A lone tryptophan, in a loop near the N-terminus, marks this site on a BrnT family toxin from Alphaproteobacteria. The binder is an antibody Fv. All structures and binding effects here are computed, and none is measured.

Target: MDFEWDETKRLKNIKKHALDFIDAVVLFSNPHLTGLAKTIDAEERQLATGMIEDVCVNAVFTMRGSTIRIISMRRARDAEKQRYQKIFSS

Starting design: VH: QVQLVQSGAEVKKPGSSVKVSCKASGYNIKFALINWVRQAPGQGLEWMGRIFLYLGITDYNGKFKGRVTITADKSTSTAYMELSSLRSEDTAVYYCARSRYLLSGLGYWGQGTLVTVSS VL: DIVMTQTPLSLPVTPGEPASISCRSSKSLLLSDGYTLLYWYLQKPGQSPQLLIYQVSNRFSGVPDRFSGSGSGTDFTLKISRVEAEDVGVYYCAQIDDTEETFGGGTKVEIK

Modelled complex:
């Protein structure tokens, strides 16, 4: 599974949200939810909700072939975290 | 158990290079970020850079840019730090340390590798 | 470049008494979402450093609850409610800006 992103956006995401795009590998390698987000510039964006260790994270991404392109990452809101926990929590 | 085992002590001459290894094992090790931190005798800690083992992406302390090269062999979960154009002030203990992700802090440390630079 | 300044440089303590270490950054460490990437480490004599506190106030796994972190912006504190003999060593604060990590100069805690 391959990943890509805009390096400038990676640095901005760290400064804004304290999350690094390189950690998306962990999110996508563990149990996660996916859903559709907005289509922007004729490119369908998707939303993933998953875990980076003990941090519940939302990632906005798109598919470029088999490559996952990360667009943004933020900590999940309470409702999103509760939904994740309901589905994956035992 | 997360474990980081470093290569042994080295004695080097000024102007040469040193390459220190850090073999990582344990939980989720292929996604680990391996950091390099040095400590000169009687001095504090100085972060040098890191590598994300899975993708090989590196970030460097700008102070060391051009002299330090961090690489990895992900098939053996081993990171390497090479410091070139050695000077006596590069005498230090060199640590590798693992963060699971950028913000987790340096939770697991190797035993340290003493590099002595003397004429 | 962010400078991390620790005070005091040396802190002699009596076992059972509290200890407090200050760390000050040259710029605010507060991020847009309200997070702060401030960490505390302990290096015991003859050992590698170990993580105590991440993101200002969160204890790392296995760290006793006598250790607590607090602070915001540019001013941060590590407290030990009751110092034990095993707590001697050099304490370092650290921060992450973009991808670069910077340590404070260290505070040596020793039994007097």
């Amino acid at each position: 599974m391959d990943f890509e992103w805009d390096e400038t956006k990676r640095l901005k995401n760290i400064k804004k949200h304290a999350l690094d795009f390189i950690d998306a590998v962990v999110l996508f390698s563990n149990p996660h939810l996916t859903g559709l987000a907005k289509t922007i510039d004729a490119e369908e964006r998707q939303l993933a909700t998953g875990m980076i260790e003990d941090v519940c994270v939302n990632a906005v991404f798109t598919m470029r072939g088999s490559t996952i392109r990360i667009i943004s990452m933020r900590r999940a809101r309470d409702a999103e975290k509760q939904r994740y926990q309901k589905i994956f929590s035992s | 158990q997360v474990q980081l085992v470093q290569s042994g002590a080295e004695v080097k001459k000024p102007g040469s290079s040193v390459k220190v290894s850090c073999k990582a094992s344990g939980y989720n090790i292929k996604f680990a970020l391996i950091n390099w931190v040095r400590q000169a005798p009687g001095q504090g800690l100085e972060w040098m850079g890191r590598i994300f083992l899975y993708l090989g992406i590196t970030d460097y302390n700008g102070k060391f840019k051009g002299r330090v090269t961090i690489t990895a062999d992900k098939s053996t979960s081993t990171a390497y730090m090479e410091l070139s154009s050695l000077r006596s002030e590069d005498t230090a203990v060199y640590y590798c340390a693992r963060s699971r992700y950028l913000l987790s802090g340096l939770g697991y440390w190797g035993q340290g590798t003493l590099v002595t630079v003397s004429s | 470049d962010i400078v991390m300044t620790q005070t005091p440089l040396s802190l002699p303590v009596t076992p059972g008494e509290p200890a407090s270490i200050s760390c000050r950054s040259s710029k605010s460490l507060l991020l847009s979402d309200g997070y702060t990437l401030l960490y505390w480490y302990l290096q015991k004599p003859g050992q590698s450093p170990q993580l105590l506190i991440y993101q200002v106030s969160n204890r790392f796994s296995g760290v006793p609850d006598r250790f607590s972190g607090s602070g915001s912006g540019t001013d941060f504190t590590l407290k030990i409610s009751r110092v034990e003999a095993e707590d001697v060593g050099v304490y370092y604060c650290a921060q992450i800006d973009d991808t670069e990590e910077t340590f404070g100069g260290g505070t040596k805690v020793e039994i007097k």

Binder residues carry HC (heavy chain) or LC (light chain) and are numbered sequentially along each chain; residues without a prefix are the target's. Each variant is built on, and compared with, the baseline, the best design so far.

## Variant 1

Problem: What do HC Y54G and HC L103D do together?

Solution: Computed binding goes down sharply, with no reliable pose. In the baseline, HC Tyr54 rests against Val25, and HC Leu103 against Ala18 and Leu19. Removing a ring and putting a charge beside nonpolar residues could each be costly.

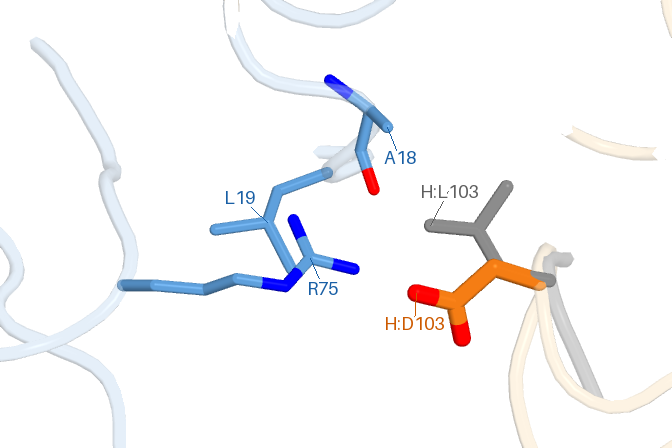
HC L103D, overlaid on the baseline pose near Ala18, Leu19 and Arg75, with the old side chain gray, the new one orange and target residues blue. Throughout, dashed lines are the polar contacts of just the one model drawn; only those that persist from model to model count as bonds in the text.

## Variant 2

Problem: How does HC F31Y, in CDR-H1, fare?

Solution: Predicted affinity is about the same. HC Phe31 lies against Val25 and Ser29; tyrosine keeps Val25, adds Val26 and hydrogen-bonds to Ser29. The hydroxyl seems tolerated, but the baseline stays.

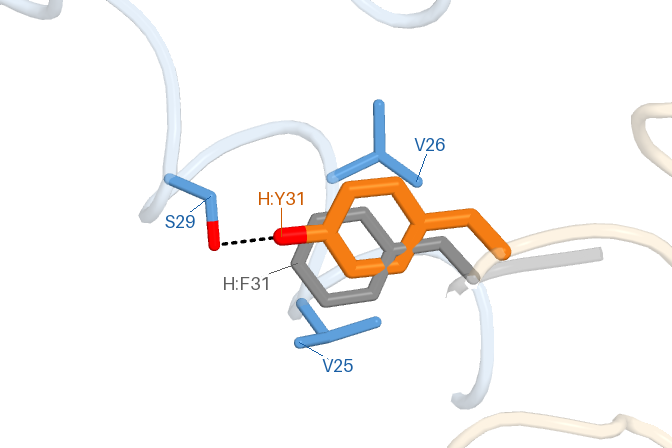
HC F31Y beside Val25, Val26 and Ser29.

## Variant 3

Problem: What follows from HC D59G, in CDR-H2?

Solution: Predicted affinity is much lower, and the complex cannot be placed with confidence. Glycine removes the carboxylate that forms a salt bridge with Arg10, suggesting that this charge pair anchors the binder.

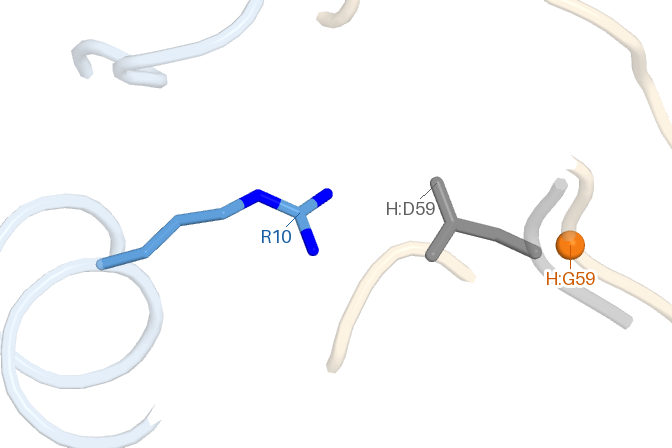
HC D59G beside Arg10.

## Variant 4

Problem: Does LC D97T, in CDR-L3, change anything?

Solution: Computed binding holds steady. LC Asp97 only grazes Lys15, and threonine makes no lasting contact, so this charge appears dispensable here. The mutation is not kept.

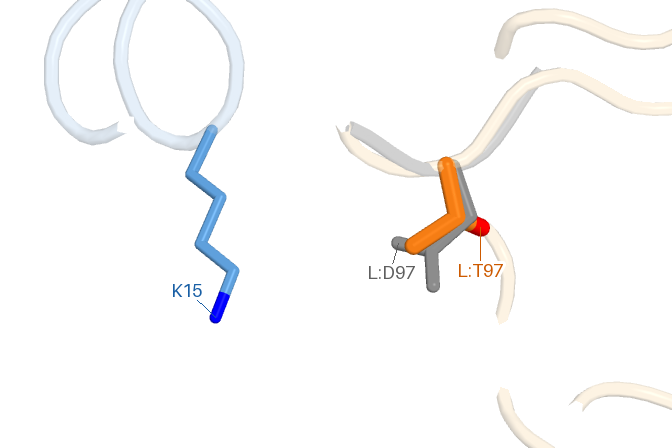
LC D97T near Lys15.

## Variant 5

Problem: What is the effect of HC I57L, in CDR-H2?

Solution: Predicted affinity hardly moves, so isoleucine stays. Both isomers press against Trp5, whose broad ring apparently accepts either hydrocarbon shape.

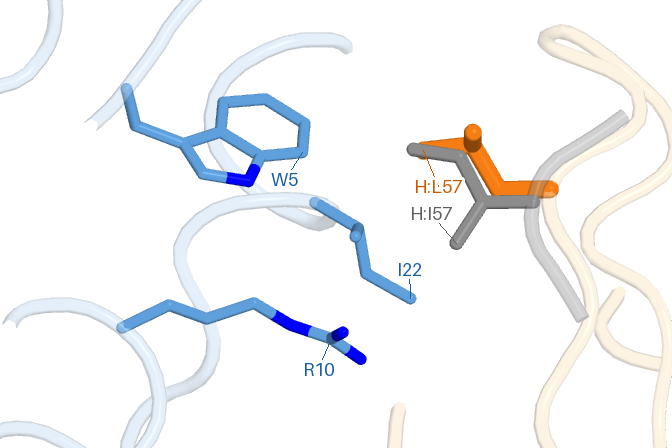
HC I57L with Trp5, Arg10 and Ile22.

## Variant 6

Problem: How does HC L55V, in the same loop, compare?

Solution: Computed binding goes down steeply, leaving no dependable pose. HC Leu55 contacts Trp5 in the baseline. Valine is also nonpolar, but it is shorter and branches next to the backbone, which may spoil the fit.

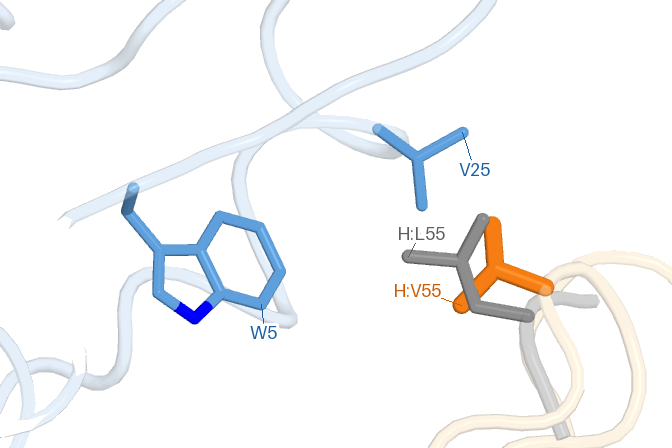
HC L55V near Trp5 and Val25.

## Variant 7

Problem: What does HC L33F do in CDR-H1?

Solution: Predicted affinity is essentially unchanged. Phenylalanine keeps the leucine's contact with Ile22 and also reaches Asp23. There seems to be room for a ring but no reward, and the baseline stands.

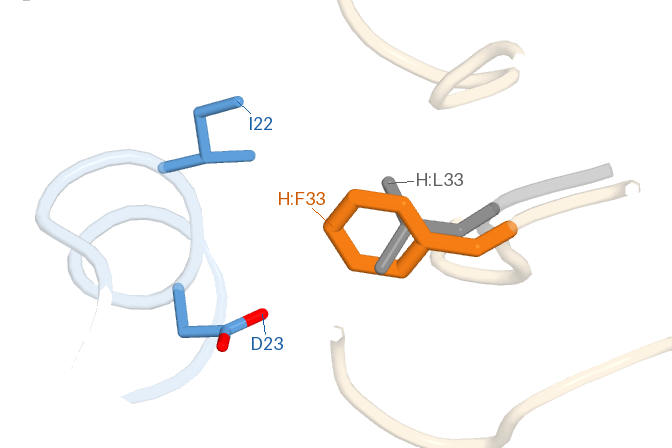
HC L33F beside Ile22 and Asp23.

## Variant 8

Problem: What happens when HC I57V is combined with LC D98G?

Solution: Computed binding goes up greatly, and this becomes the baseline. HC Val57 keeps Trp5 and adds Ile22, while HC Leu55 gains Val25 and LC Leu37 gains Ala18. LC Gly98 gives up the aspartate's salt bridge to Lys15 and only brushes Ile14 and Lys15. Smaller residues may let the loops settle better, but neither mutation can be credited alone.

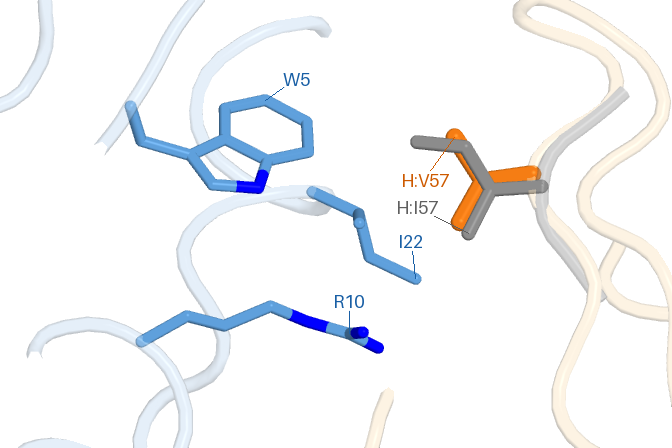
HC I57V with Trp5, Arg10 and Ile22.

## Variant 9

Problem: How does HC L102W, in CDR-H3, fare?

Solution: Predicted affinity is lower. HC Leu102 touches Ile14 and Asp20, and its backbone hydrogen-bonds to Asp23. Tryptophan keeps that bond, adds one to the Ala18 backbone and spreads over Leu19, Asp20, Asp23, Ile52 and Val57. However, HC Arg100 loses its packing against Glu53, and LC Tyr35 against Ala18, so the bulk may displace its neighbors.

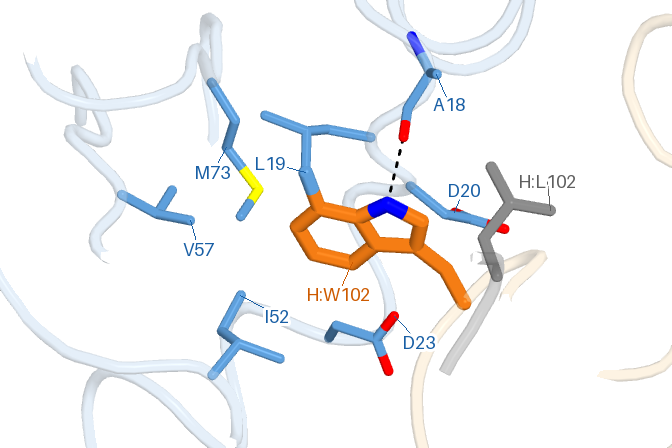
HC L102W among Ala18, Leu19, Asp20, Asp23, Ile52, Val57 and Met73.

## Variant 10

Problem: What do HC F31V and HC Y54W do together?

Solution: Computed binding goes down. HC Phe31 now spans Val25, Val26 and Ser29, whereas valine reaches only Val26. HC Trp54, though larger than tyrosine, scarcely meets Val25. Poorer coverage of Val25, through either mutation, is a plausible cause.

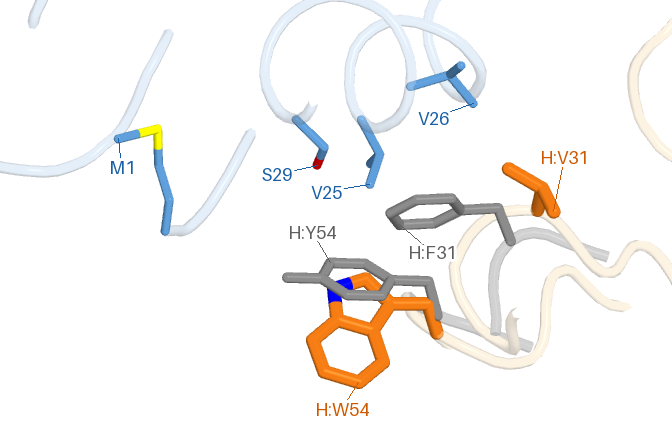
HC F31V and HC Y54W near Met1, Val25, Val26 and Ser29.

## Variant 11

Problem: What follows from HC F52Y with HC L55T?

Solution: Predicted affinity is far lower. HC Tyr52 retains the phenylalanine's contacts with Ile22 and Val25, but HC Thr55 loses Trp5 and Val25 and merely skims Ile22. The HC Leu102 backbone bond to Asp23 also disappears. Given variant 6, the short, polar threonine is the likelier cause, though it is not isolated.

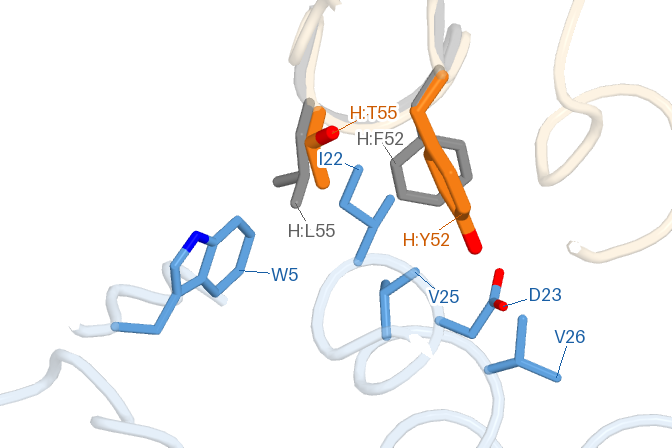
HC F52Y and HC L55T with Trp5, Ile22, Asp23, Val25 and Val26.

## Variant 12

Problem: How does HC F52V with HC L103E compare?

Solution: Computed binding goes down heavily, and no trustworthy pose emerges. Valine removes the ring covering Ile22 and Val25, while glutamate puts a charge where leucine meets Ala18. Either could be responsible.

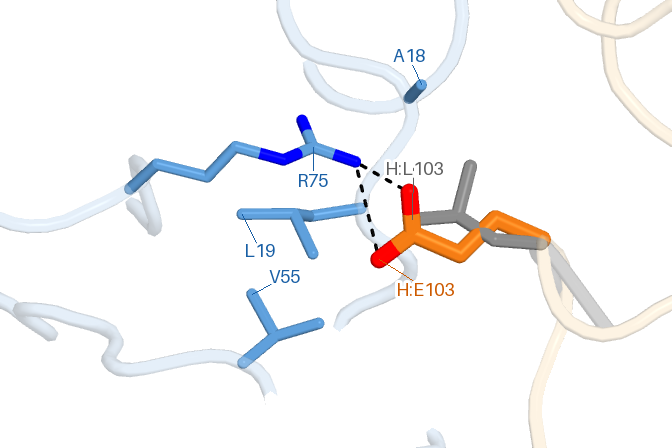
HC L103E near Ala18, Leu19, Val55 and Arg75.

## Variant 13

Problem: What is the effect of HC L55I?

Solution: Predicted affinity is lower. Isoleucine makes only glancing contact with Trp5 and Val25, where leucine sits snugly. Like valine and threonine, it branches at the β-carbon, so shape seems to matter beyond size and hydrophobicity.

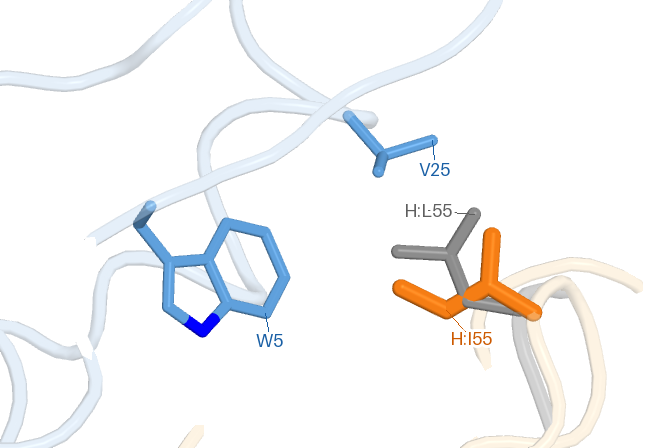
HC L55I with Trp5 and Val25.

## Variant 14

Problem: What does HC F31H do?

Solution: Computed binding stays level, and phenylalanine remains. Histidine keeps Val26 and hydrogen-bonds to Glu53, while HC Lys30 takes over Val25 and Ser29. That exchange may offset the lost contacts.

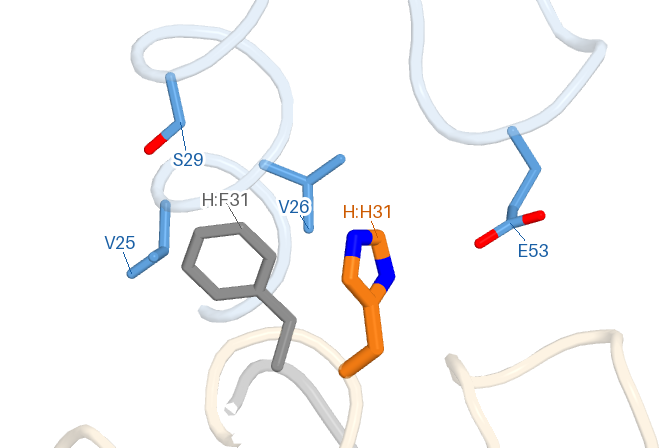
HC F31H with Val25, Val26, Ser29 and Glu53.

## Variant 15

Problem: What happens with LC S32D and LC L37N, both in CDR-L1?

Solution: Predicted affinity is much lower. LC Asp32 lies against Lys16, which serine only grazes, but LC Asn37 nearly loses the leucine's contact with Ala18. LC Tyr35 also stops packing against Ala18, and LC Leu31 against Lys15, suggesting that the loop as a whole fits less well.

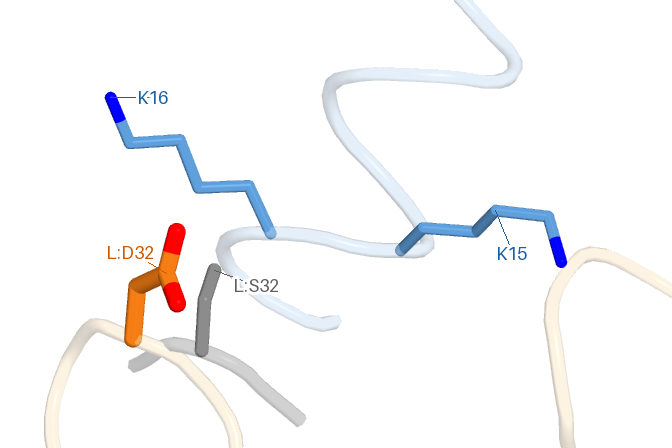
LC S32D near Lys15 and Lys16.

## Variant 16

Problem: How does LC S32D fare alone?

Solution: Computed binding goes up, giving a new baseline. Aspartate again meets Lys16, and its charge plausibly suits this lysine-rich helix end. That implicates LC L37N in variant 15. LC Leu37 loses Ala18 here too, so that contact alone cannot explain the earlier drop.

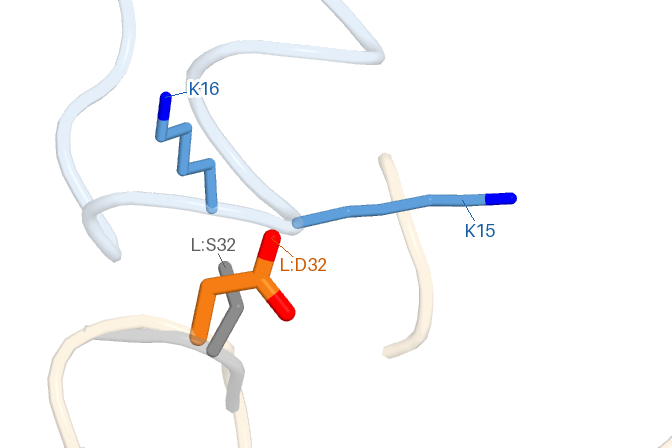
LC S32D with Lys15 and Lys16.

## Variant 17

Problem: What follows from HC Y101P, in CDR-H3?

Solution: Predicted affinity is higher, and the mutation is kept. Tyrosine contacts Val26, Ile52 and Glu53; proline keeps only Glu53, and HC Arg100 loses its salt bridge to that residue. The contacts do not explain the gain, though proline may stiffen the loop in a useful shape.

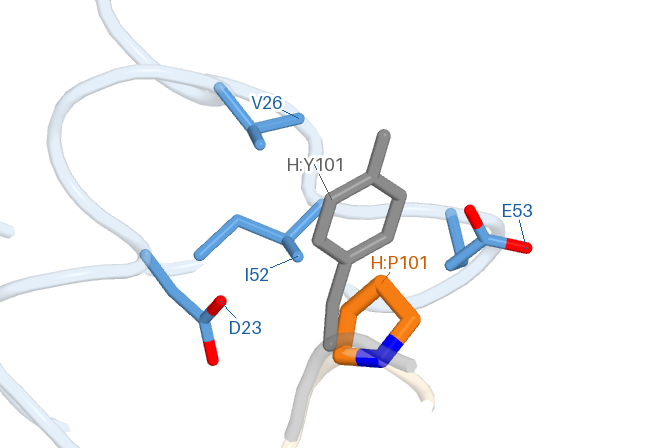
HC Y101P with Asp23, Val26, Ile52 and Glu53.

## What the target wants

Variant 17 is the best design overall, carrying HC I57V, HC Y101P, LC S32D and LC D98G. Its predicted affinity is far higher than the starting design's, and its interface is modelled with confidence.

Final design: VH: QVQLVQSGAEVKKPGSSVKVSCKASGYNIKFALINWVRQAPGQGLEWMGRIFLYLGVTDYNGKFKGRVTITADKSTSTAYMELSSLRSEDTAVYYCARSRPLLSGLGYWGQGTLVTVSS VL: DIVMTQTPLSLPVTPGEPASISCRSSKSLLLDDGYTLLYWYLQKPGQSPQLLIYQVSNRFSGVPDRFSGSGSGTDFTLKISRVEAEDVGVYYCAQIDGTEETFGGGTKVEIK

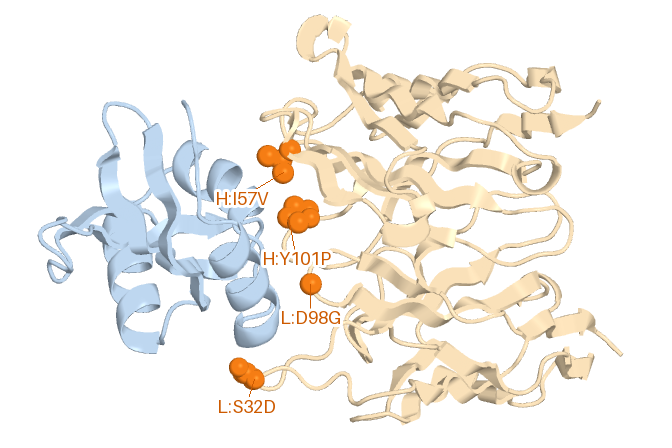
The final complex, with the target pale blue, the binder pale orange and side chains that differ from the start as orange spheres.

The predictions favor closely fitted nonpolar side chains over Trp5, Ile22 and Val25: leucine specifically at HC 55, an aliphatic residue at HC 57 and, on evidence from paired mutations, the original rings at HC 52 and HC 54. HC 31 accepts several aromatic rings. In CDR-H3 they favor proline at HC 101, leucine at HC 102 with its backbone bonded to Asp23, and probably leucine at HC 103 against Ala18 and Leu19.

Acidic residues help in particular places, with HC Asp59 facing Arg10 and LC Asp32 beside Lys16, whereas the best design does without one at LC 98. LC Asp33 and LC Tyr35 hydrogen-bond to His17 and Arg75, but neither is varied.

The predictions disfavor β-branching at HC 55, glycine at HC 59, tryptophan at HC 102, asparagine at LC 37 and, less certainly, acids at HC 103. Extra contacts alone do not ensure higher predicted affinity.